The starting design was a nanobody that sat across a sheet and a neighbouring helix of its target, a toxin from Candidatus Gottesmanbacteria.

Target sequence: MRIERLIWNEDNVAHIAHHDVTPEEVESVCQGDFEVFKGHSGRIAIVGPGAKGRILFIVVAPKGEGAYLPITARIADRKEKQLYTITKGGGTNGNQKK

Starting nanobody: QVQLQESGGGLVQAGGSLRLSCAASGTISSFLFTGWYRQAPGKEREFVATIVSDGNTYYADSVKGRFTISRDNAKNTVYLQMNSLKPEDTAVYYCAVRSFDDPGVDYWGQGTQVTVSS

Folding the sequences together gives this model.
């Protein structure tokens, strides 16, 4: 998955601020070592560490030409962190042994 | 609103097998993950297995190689095939889903009892 840019507006910036997350932190996750999980509805979950060293759970909607609209972003919970750790242990978005 | 119903529990001898089913009222493949958890008396609920929206599967170390999680999207059902059962697998098994488009919301089933006798 290649993220060329994130689309920020007043609504999604305010929404993630409720989770104490800024656009800058989300951008830092997307520039780093993240894992991707696709949903049935076309939404995509991005999980990975940001510049603050905490694992974020980010949901984006694709908008074409490598552009994505962040829907939400928050600190990943224990289940989501475990999923990231397990997936990362294999070094890909594929099946992992645990 | 999502409703989950587990079935397939029961009493089985050690070394035996059981297949648990979790039927969902919504589209099961639309959740971030669907998982099985278990709780033995006096213990905290623990992770058993999960299937992620992309089809990837993950297992607790204690069940690897013995348990298999799978999904049938046409029947909107997730299964847990439990082989080589041990008395320590005795627990109430719960199916749970994590919403994809509404993160942080879990929906839980009522649970099904699995009892493994020695």
């Amino acid at each position: 998955m290649r993220i060329e840019r994130l689309i920020w507006n007043e609504d999604n910036v305010a929404h993630i601020a409720h989770h104490d997350v800024t656009p800058e932190e989300v951008e830092s996750v997307c520039q780093g070592d993240f894992e991707v999980f696709k949903g049935h509805s076309g939404r995509i979950a991005i999980v990975g560490p940001g510049a603050k060293g905490r694992i974020l759970f980010i949901v984006v909607a694709p908008k074409g030409e490598g552009a994505y609209l962040p829907i939400t972003a928050r600190i990943a919970d224990r289940k989501e962190k475990q999923l990231y750790t397990i997936t990362k242990g294999g070094g890909t978005n594929g099946n992992q042994k645990k | 609103q999502v409703q989950l119903q587990e079935s397939g529990g029961g009493l089985v001898q050690a070394g035996g097998s059981l297949r648990l089913s979790c039927a969902a009222s919504g589209t099961i493949s639309s959740f971030l993950f669907t998982g099985w958890y278990r709780q033995a008396p006096g213990k905290e609920r623990e992770f058993v297995a999960t299937i992620v929206s992309d089809g990837n599967t993950y297992y607790a170390d204690s069940v690897k190689g013995r348990f298999t999680i799978s999904r049938d999207n046409a029947k909107n059902t997730v299964y847990l095939q439990m082989n080589s059962l041990k008395p320590e697998d005795t627990a109430v098994y719960y199916c749970a889903v994590r919403s994809f488009d509404d993160p942080g919301v879990d929906y839980w089933g009522q649970g099904t009892q699995v009892t493994v006798s020695s």

Residues are numbered sequentially along each chain, without an antibody scheme. On the sheet, the binder's Leu32 lay against target Phe37 and Phe57, its Phe100 covered Gly39 and Ala45, and its Ser53 hydrogen-bonded to the Lys38 backbone. Binder Val52 bridged target Phe37 and Leu83, while binder Tyr58 met the helix at Leu83, Ile86 and Thr87. The binder's Phe33, Tyr37 and Asp106 gathered around target Lys79, and its Arg98 formed salt bridges with target Asp77 and Glu80.

All structures and binding effects here were computed, and only experiments could confirm them. Each mutant was built on and compared with the best design so far, called the template.

## Mutant 1: CDR2 and CDR3

Asp54Phe/Arg98Pro/Phe100Tyr/Pro103Phe was predicted to bind more weakly than the starting design. No reliable pose emerged, so only the old contacts offered clues. Proline could not replace the salt bridges from Arg98 to target Asp77 and Glu80, and it would also have constrained the CDR3 backbone. That was a plausible cost, although any of the four substitutions could have contributed.

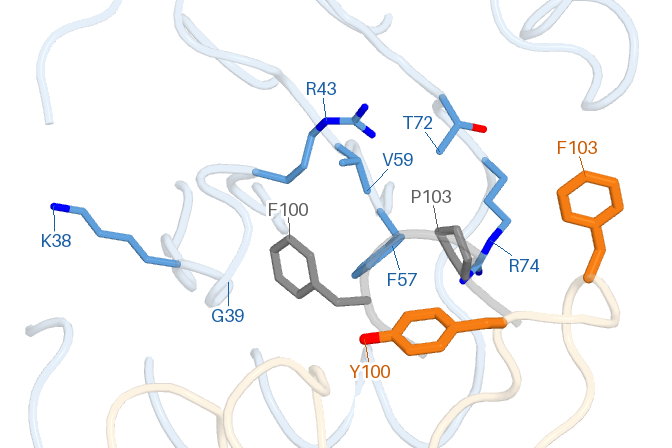
Phe100Tyr and Pro103Phe are overlaid on the template's pose near target Gly39, Val59 and Arg74, with old side chains gray, new ones orange and target residues blue. Each close-up shows one of several predicted models, with close polar atoms joined by dashes; the discussion ignores those that don't recur across predictions.

## Mutant 2: Aspartate at 30

Ser30Asp was expected to help, and it became the template. Serine had only grazed target His40. Aspartate settled against Gly39 and Ser41, hydrogen-bonding to the backbone of His40 and Ser41 and to the Ser41 side chain. A carboxylate can accept several hydrogen bonds at once, which probably suited this target loop. The gain apparently outweighed binder Tyr58 losing its contacts with target Leu83 and Thr87.

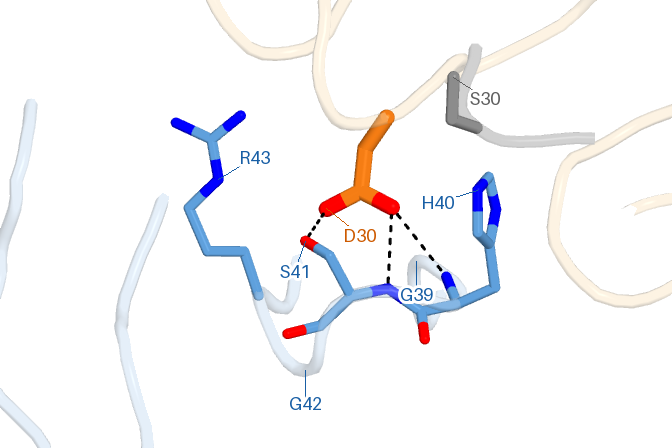
Ser30Asp is shown beside target Gly39, His40 and Ser41.

## Mutant 3: Isoleucine at 100

With Phe100Ile, predicted binding weakened. The aromatic ring had spread over target Gly39, Arg43, Ile44 and Ala45, whereas isoleucine reached Arg43 and Val59. Binder Asp30 also lost its contact with Gly39 and its bond to the His40 backbone, although binder Ser29 now touched His40. In this setting, the smaller, branched side chain seemed to cover the sheet less well.

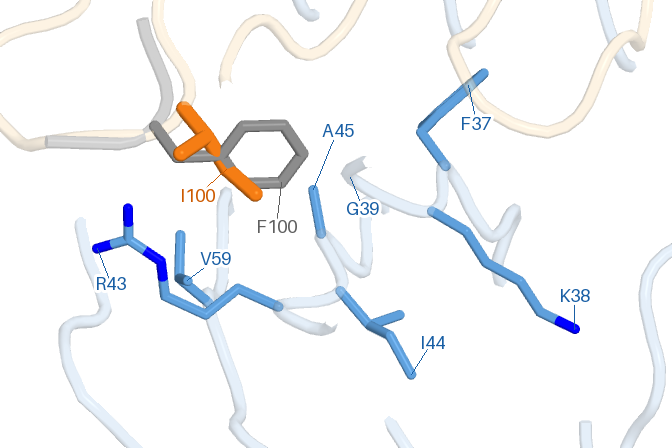
Phe100Ile appears with target Gly39, Arg43, Ala45 and Val59.

## Mutant 4: Histidine at 30

Asp30His was expected to hurt. Histidine rested against target His40 but made none of aspartate's hydrogen bonds to the loop. Binder Tyr58 regained its contact with target Leu83, apparently too little compensation. The comparison suggested that hydrogen bonding to this loop was worth more than simply touching it.

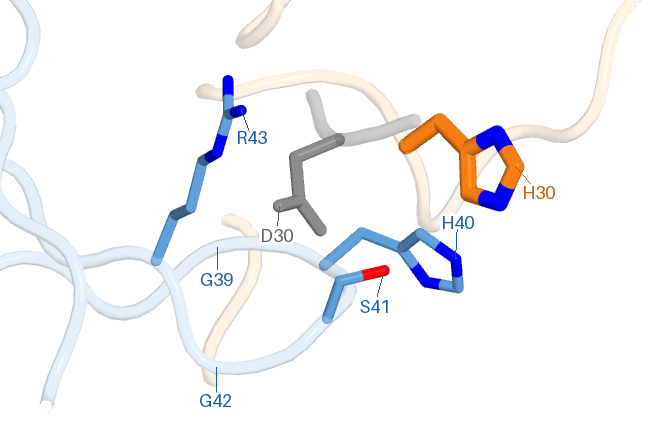
Asp30His is drawn by the target stretch from Gly39 to Arg43.

## Mutant 5: Positions 30, 52 and 100

Asp30Ser/Val52Leu/Phe100Trp left predicted binding about the same, and the template stayed. Serine touched target His40 but gave up the loop hydrogen bonds. Leucine kept valine's target partners, Phe37 and Leu83, while tryptophan extended phenylalanine's footprint to Lys38 and Val59. The pose shifted, adding packing against the target helix at Lys79, Ile86 and Thr87. Since serine alone had been inferior to aspartate, the two larger side chains together probably made up the difference.

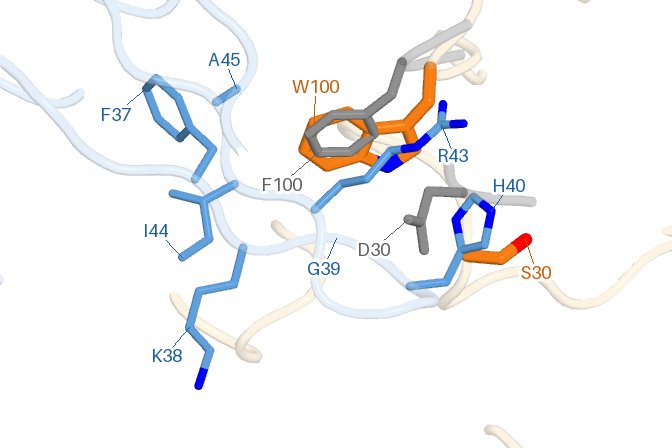
Phe100Trp and Asp30Ser are shown with target Lys38, Gly39, His40 and Ala45.

## Mutant 6: Positions 50, 101 and 106

Weaker binding was predicted for Thr50Gln/Asp101Glu/Asp106Ser, which could not be placed on the target with confidence. In the template, Thr50 and Asp101 had made no consistent contact, while Asp106 had formed a salt bridge with target Lys79. Losing that charge pair was the simplest explanation, though the longer side chains at the other two positions might also have interfered.

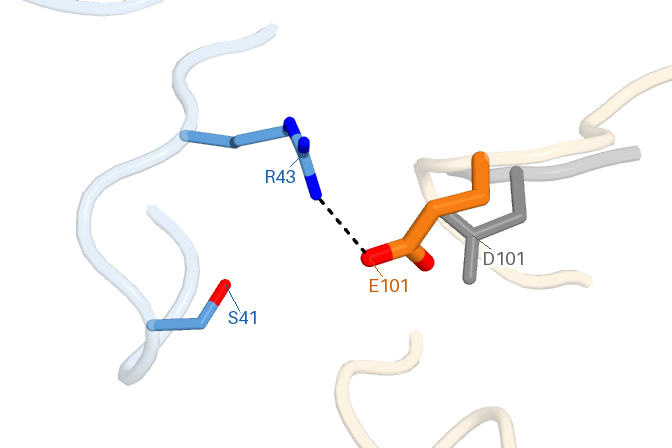
Asp101Glu appears with target Ser41 and Arg43.

## Mutant 7: Isoleucine at 30

Asp30Ile was predicted to bind far more weakly, and its pose was uncertain. Isoleucine's side chain could form none of aspartate's hydrogen bonds to target His40 and Ser41. Serine and histidine had lacked those bonds too, at less cost, so a branched hydrocarbon probably carried an extra penalty beside this polar loop.

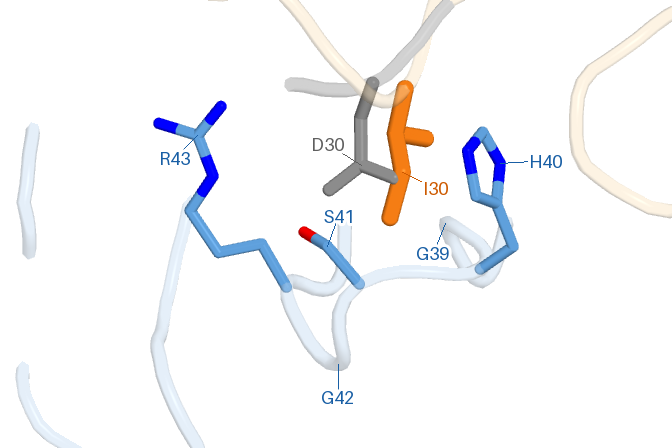
Asp30Ile is overlaid on the template's pose beside target Gly39, His40 and Ser41.

## Mutant 8: Across the three loops

The combination Asp30Ser/Val52Leu/Asp101Ser/Val105Ala was expected to hurt greatly. It gave no dependable pose. Its first two substitutions had been tolerated in mutant 5, but there they came with Trp100, which may have offset the loss of Asp30. Binder Asp101 and Val105 had no steady target partners, so direct contacts could not explain any part they played.

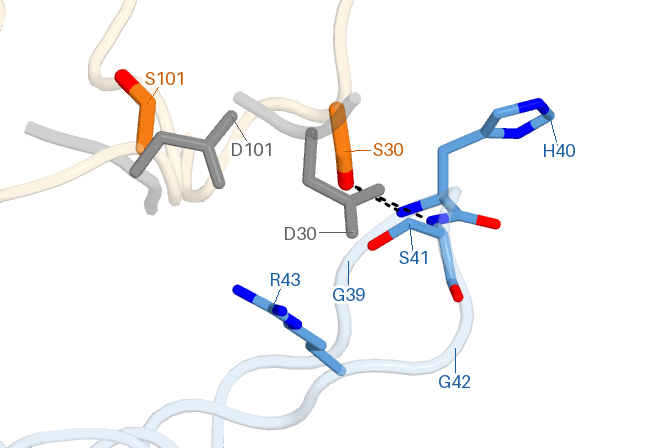
Asp30Ser and Asp101Ser are drawn with target His40, Ser41 and Arg43.

## Mutant 9: Changing charges

Asp30Glu/Val52Arg/Tyr58Ile/Asp106Lys was predicted to bind much more weakly, with no trustworthy placement on the target. Arginine put a charge where valine had met the hydrophobic target residues Phe37 and Leu83. Lysine replaced the acidic partner of target Lys79, potentially turning attraction into repulsion. Glutamate lengthened the side chain that had held the target loop, and isoleucine replaced the ring against target Ile86. The blame could not be divided among them.

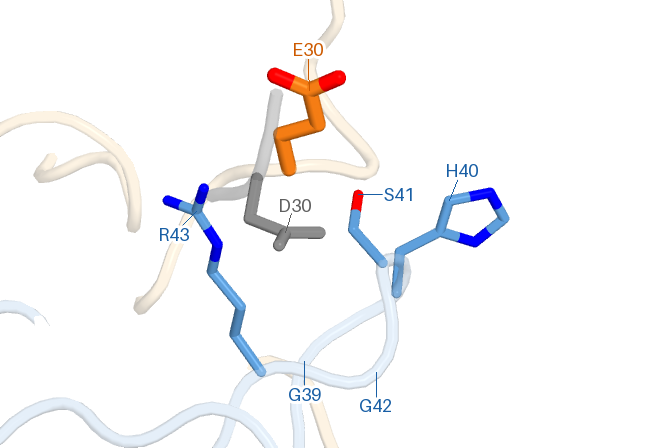
Asp30Glu is shown near target Gly39, His40 and Ser41.

## Mutant 10: CDR1 and CDR3

For Asp30Glu/Leu32Arg/Gly104Asp, the prediction was far weaker binding. The new contacts could not be established, but Leu32 had lain against target Phe37 and Phe57, where burying a charge would probably be costly. Gly104 had been close to target Arg74, Asp77 and Glu80, so aspartate there risked crowding and repulsion from the two acids. Glutamate at 30 again came with other changes, leaving its own effect unknown.

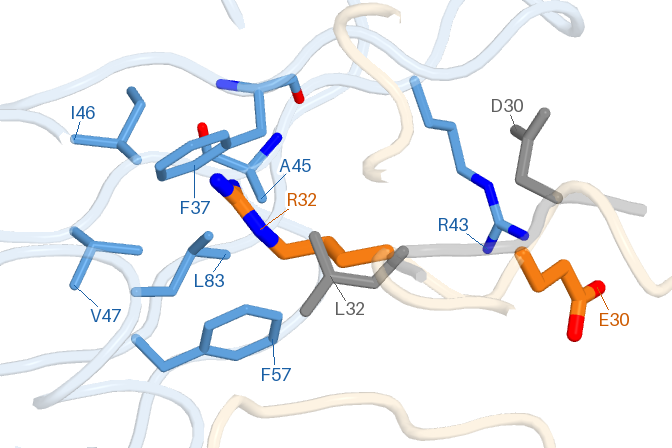
Leu32Arg and Asp30Glu are overlaid on the template's pose with target Phe37, Arg43, Phe57 and Leu83.

## Mutant 11: Three hydroxyl groups

Val52Thr/Arg98Tyr/Pro103Tyr was expected to hurt, and no convincing pose was found. Tyrosine removed the positive charge paired with target Asp77 and Glu80, as proline had in mutant 1. Threonine added polarity beside target Phe37 and Leu83, and a bulky ring replaced Pro103, which had rested on target Phe57 and Arg74. The result was consistent with a need for Arg98 without proving it.

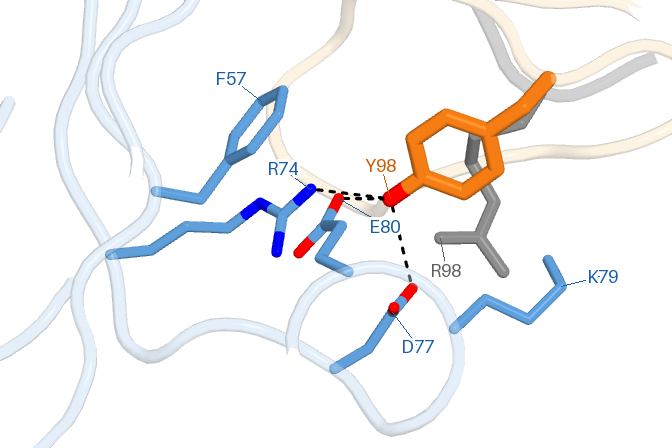
Arg98Tyr appears among target Arg74, Asp77, Lys79 and Glu80.

## Mutant 12: Methionine at 33

Phe33Met made no appreciable difference to predicted binding and was not kept. Methionine lay against target Lys79 just as phenylalanine had. Lysine has a long hydrocarbon stem beneath its charge, and either nonpolar side chain seemed able to cover it.

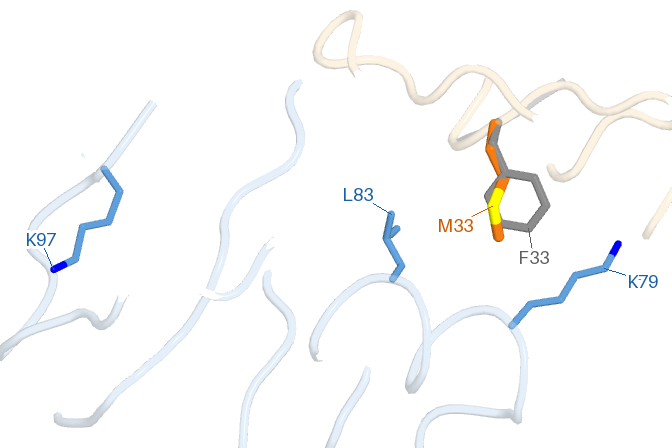
Phe33Met is shown with target Lys79 and Leu83.

## Mutant 13: Positions 58, 100 and 103

Tyr58Lys/Phe100Ile/Pro103Phe was predicted to bind more tightly and became the new template. The substituted residues' own contacts did not explain why. Lys58 only brushed target Ile86, Ile100 held a smaller patch at target Ala45 and Val59, and Phe103 scarcely reached target Arg74, giving up proline's packing there and on Phe57.

However, the nanobody had shifted. Its Asp54 now leaned on target Phe37, and its Asp102 hydrogen-bonded to target His15 and His19. Phe100Ile alone had been unfavorable, so the benefit may have come from the way the combination reseated the binder.

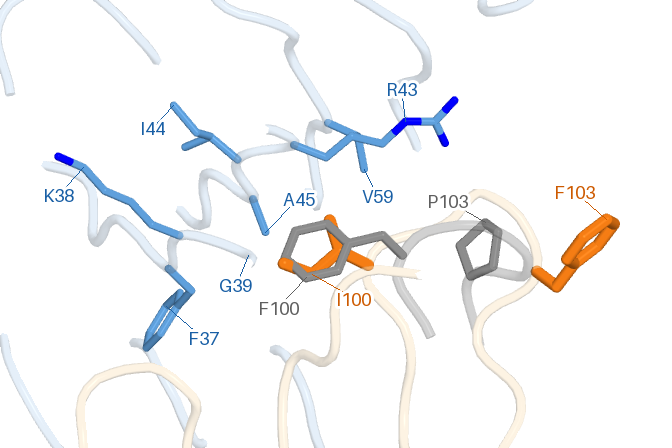
Phe100Ile and Pro103Phe are drawn with target Gly39, Arg43, Ala45 and Val59.

## Mutant 14: Within CDR2

Asp54Asn/Asn56Ser/Thr57Tyr was expected neither to help nor to hurt, so the template was retained. Asn54 kept the contact with target Phe37, and Ser56, like the asparagine before it, only skimmed target Thr87. Tyr57 found a new partner in target Asn95, but that residue lay in the polar, possibly flexible tail, where a contact may have been worth little.

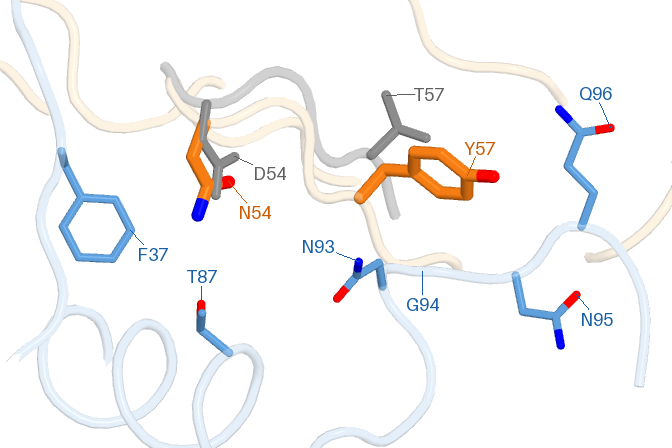
Asp54Asn and Thr57Tyr appear with target Phe37, Thr87 and Asn95.

## Mutant 15: CDR2 and position 99

Tighter binding was predicted for Val52Leu/Asp54Asn/Asn56Ser/Ser99Thr, and all four substitutions were carried forward. The longer leucine kept target Phe37 and Leu83 and also reached Ile86. Asn54 stayed on Phe37 and added a hydrogen bond to target Thr87, while Ser56 remained peripheral and Thr99 made no lasting contact.

Elsewhere, binder Tyr37 gained a hydrogen bond to target Lys79 and binder Lys58 settled onto Ile86, although binder Asp102 lost bonds to target His19 and Arg74. Because the changes at 54 and 56 had appeared in the neutral mutant 14, Leu52 was a likely contributor, but it was never tested alone.

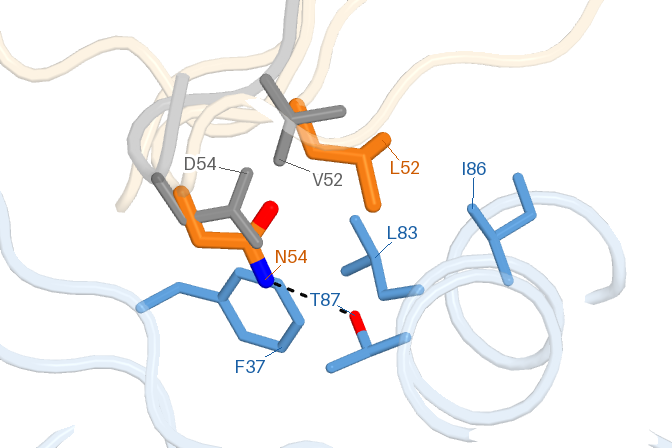
Val52Leu and Asp54Asn are shown with target Phe37, Leu83, Ile86 and Thr87.

## Mutant 16: Positions 52, 100 and 103

Leu52Val/Ile100Trp/Phe103Pro was predicted to bind more weakly. Valine retained target Phe37 but lost Leu83 and Ile86. Tryptophan added target Lys38, Gly39 and Arg43 to isoleucine's patch, and position 103 stayed marginal. The binder's Ser53 and Asp102 gained polar contacts, but its Asp30, Leu32 and Tyr37 lost interactions with target Ser41, Phe37 and Lys79, respectively. Broader coverage of the sheet apparently did not repay these losses and the looser hold on the helix.

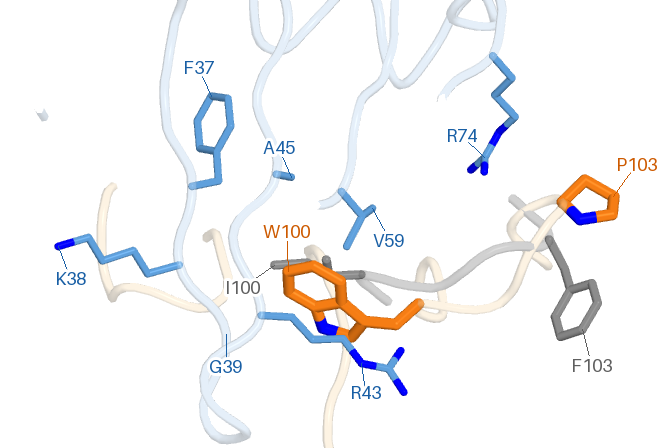
Ile100Trp and Phe103Pro are drawn with target Lys38, Arg43, Val59 and Arg74.

## The final design

The best design overall was mutant 15, which carried Ser30Asp/Val52Leu/Asp54Asn/Asn56Ser/Tyr58Lys/Ser99Thr/Phe100Ile/Pro103Phe. It was predicted to bind far more tightly than the starting nanobody, with moderate confidence in the modelled interface.

Final sequence: QVQLQESGGGLVQAGGSLRLSCAASGTISDFLFTGWYRQAPGKEREFVATILSNGSTKYADSVKGRFTISRDNAKNTVYLQMNSLKPEDTAVYYCAVRTIDDFGVDYWGQGTQVTVSS

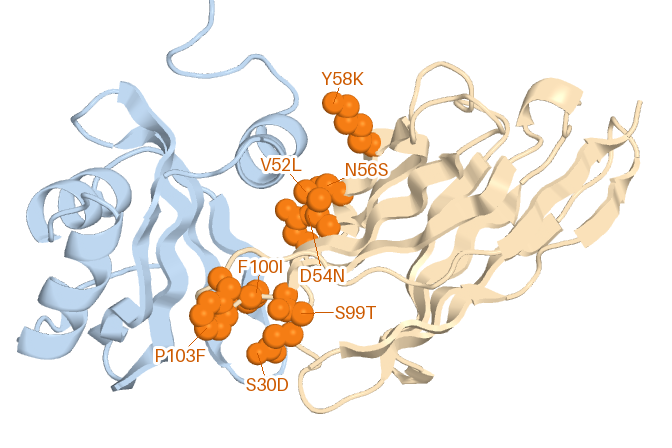
The whole final complex is shown with the target pale blue, the binder pale orange and side chains that differ from the start as orange spheres.

The predictions favored aspartate at binder position 30, hydrogen-bonded to the target's His40 and Ser41, the only gain traced to a single substitution. They also favored designs that covered target Phe37, Phe57, Leu83 and Ile86 with nonpolar side chains, supplied by Leu32 and Leu52, with Asn54 bonding to target Thr87 at the edge. Binder position 33 accepted phenylalanine or methionine. Position 100 was hydrophobic in every template, but its preferred size depended on the accompanying substitutions.

Every template also kept complementary charges, with binder Arg98 facing target Asp77 and Glu80, and binder Asp106 facing target Lys79, which Tyr37 hydrogen-bonded in the final design. The clearest things to avoid were histidine and especially isoleucine at 30. On the less certain evidence of combined substitutions, the predictions also argued against putting arginine at 32 or 52, or removing the salt bridges at 98 and 106.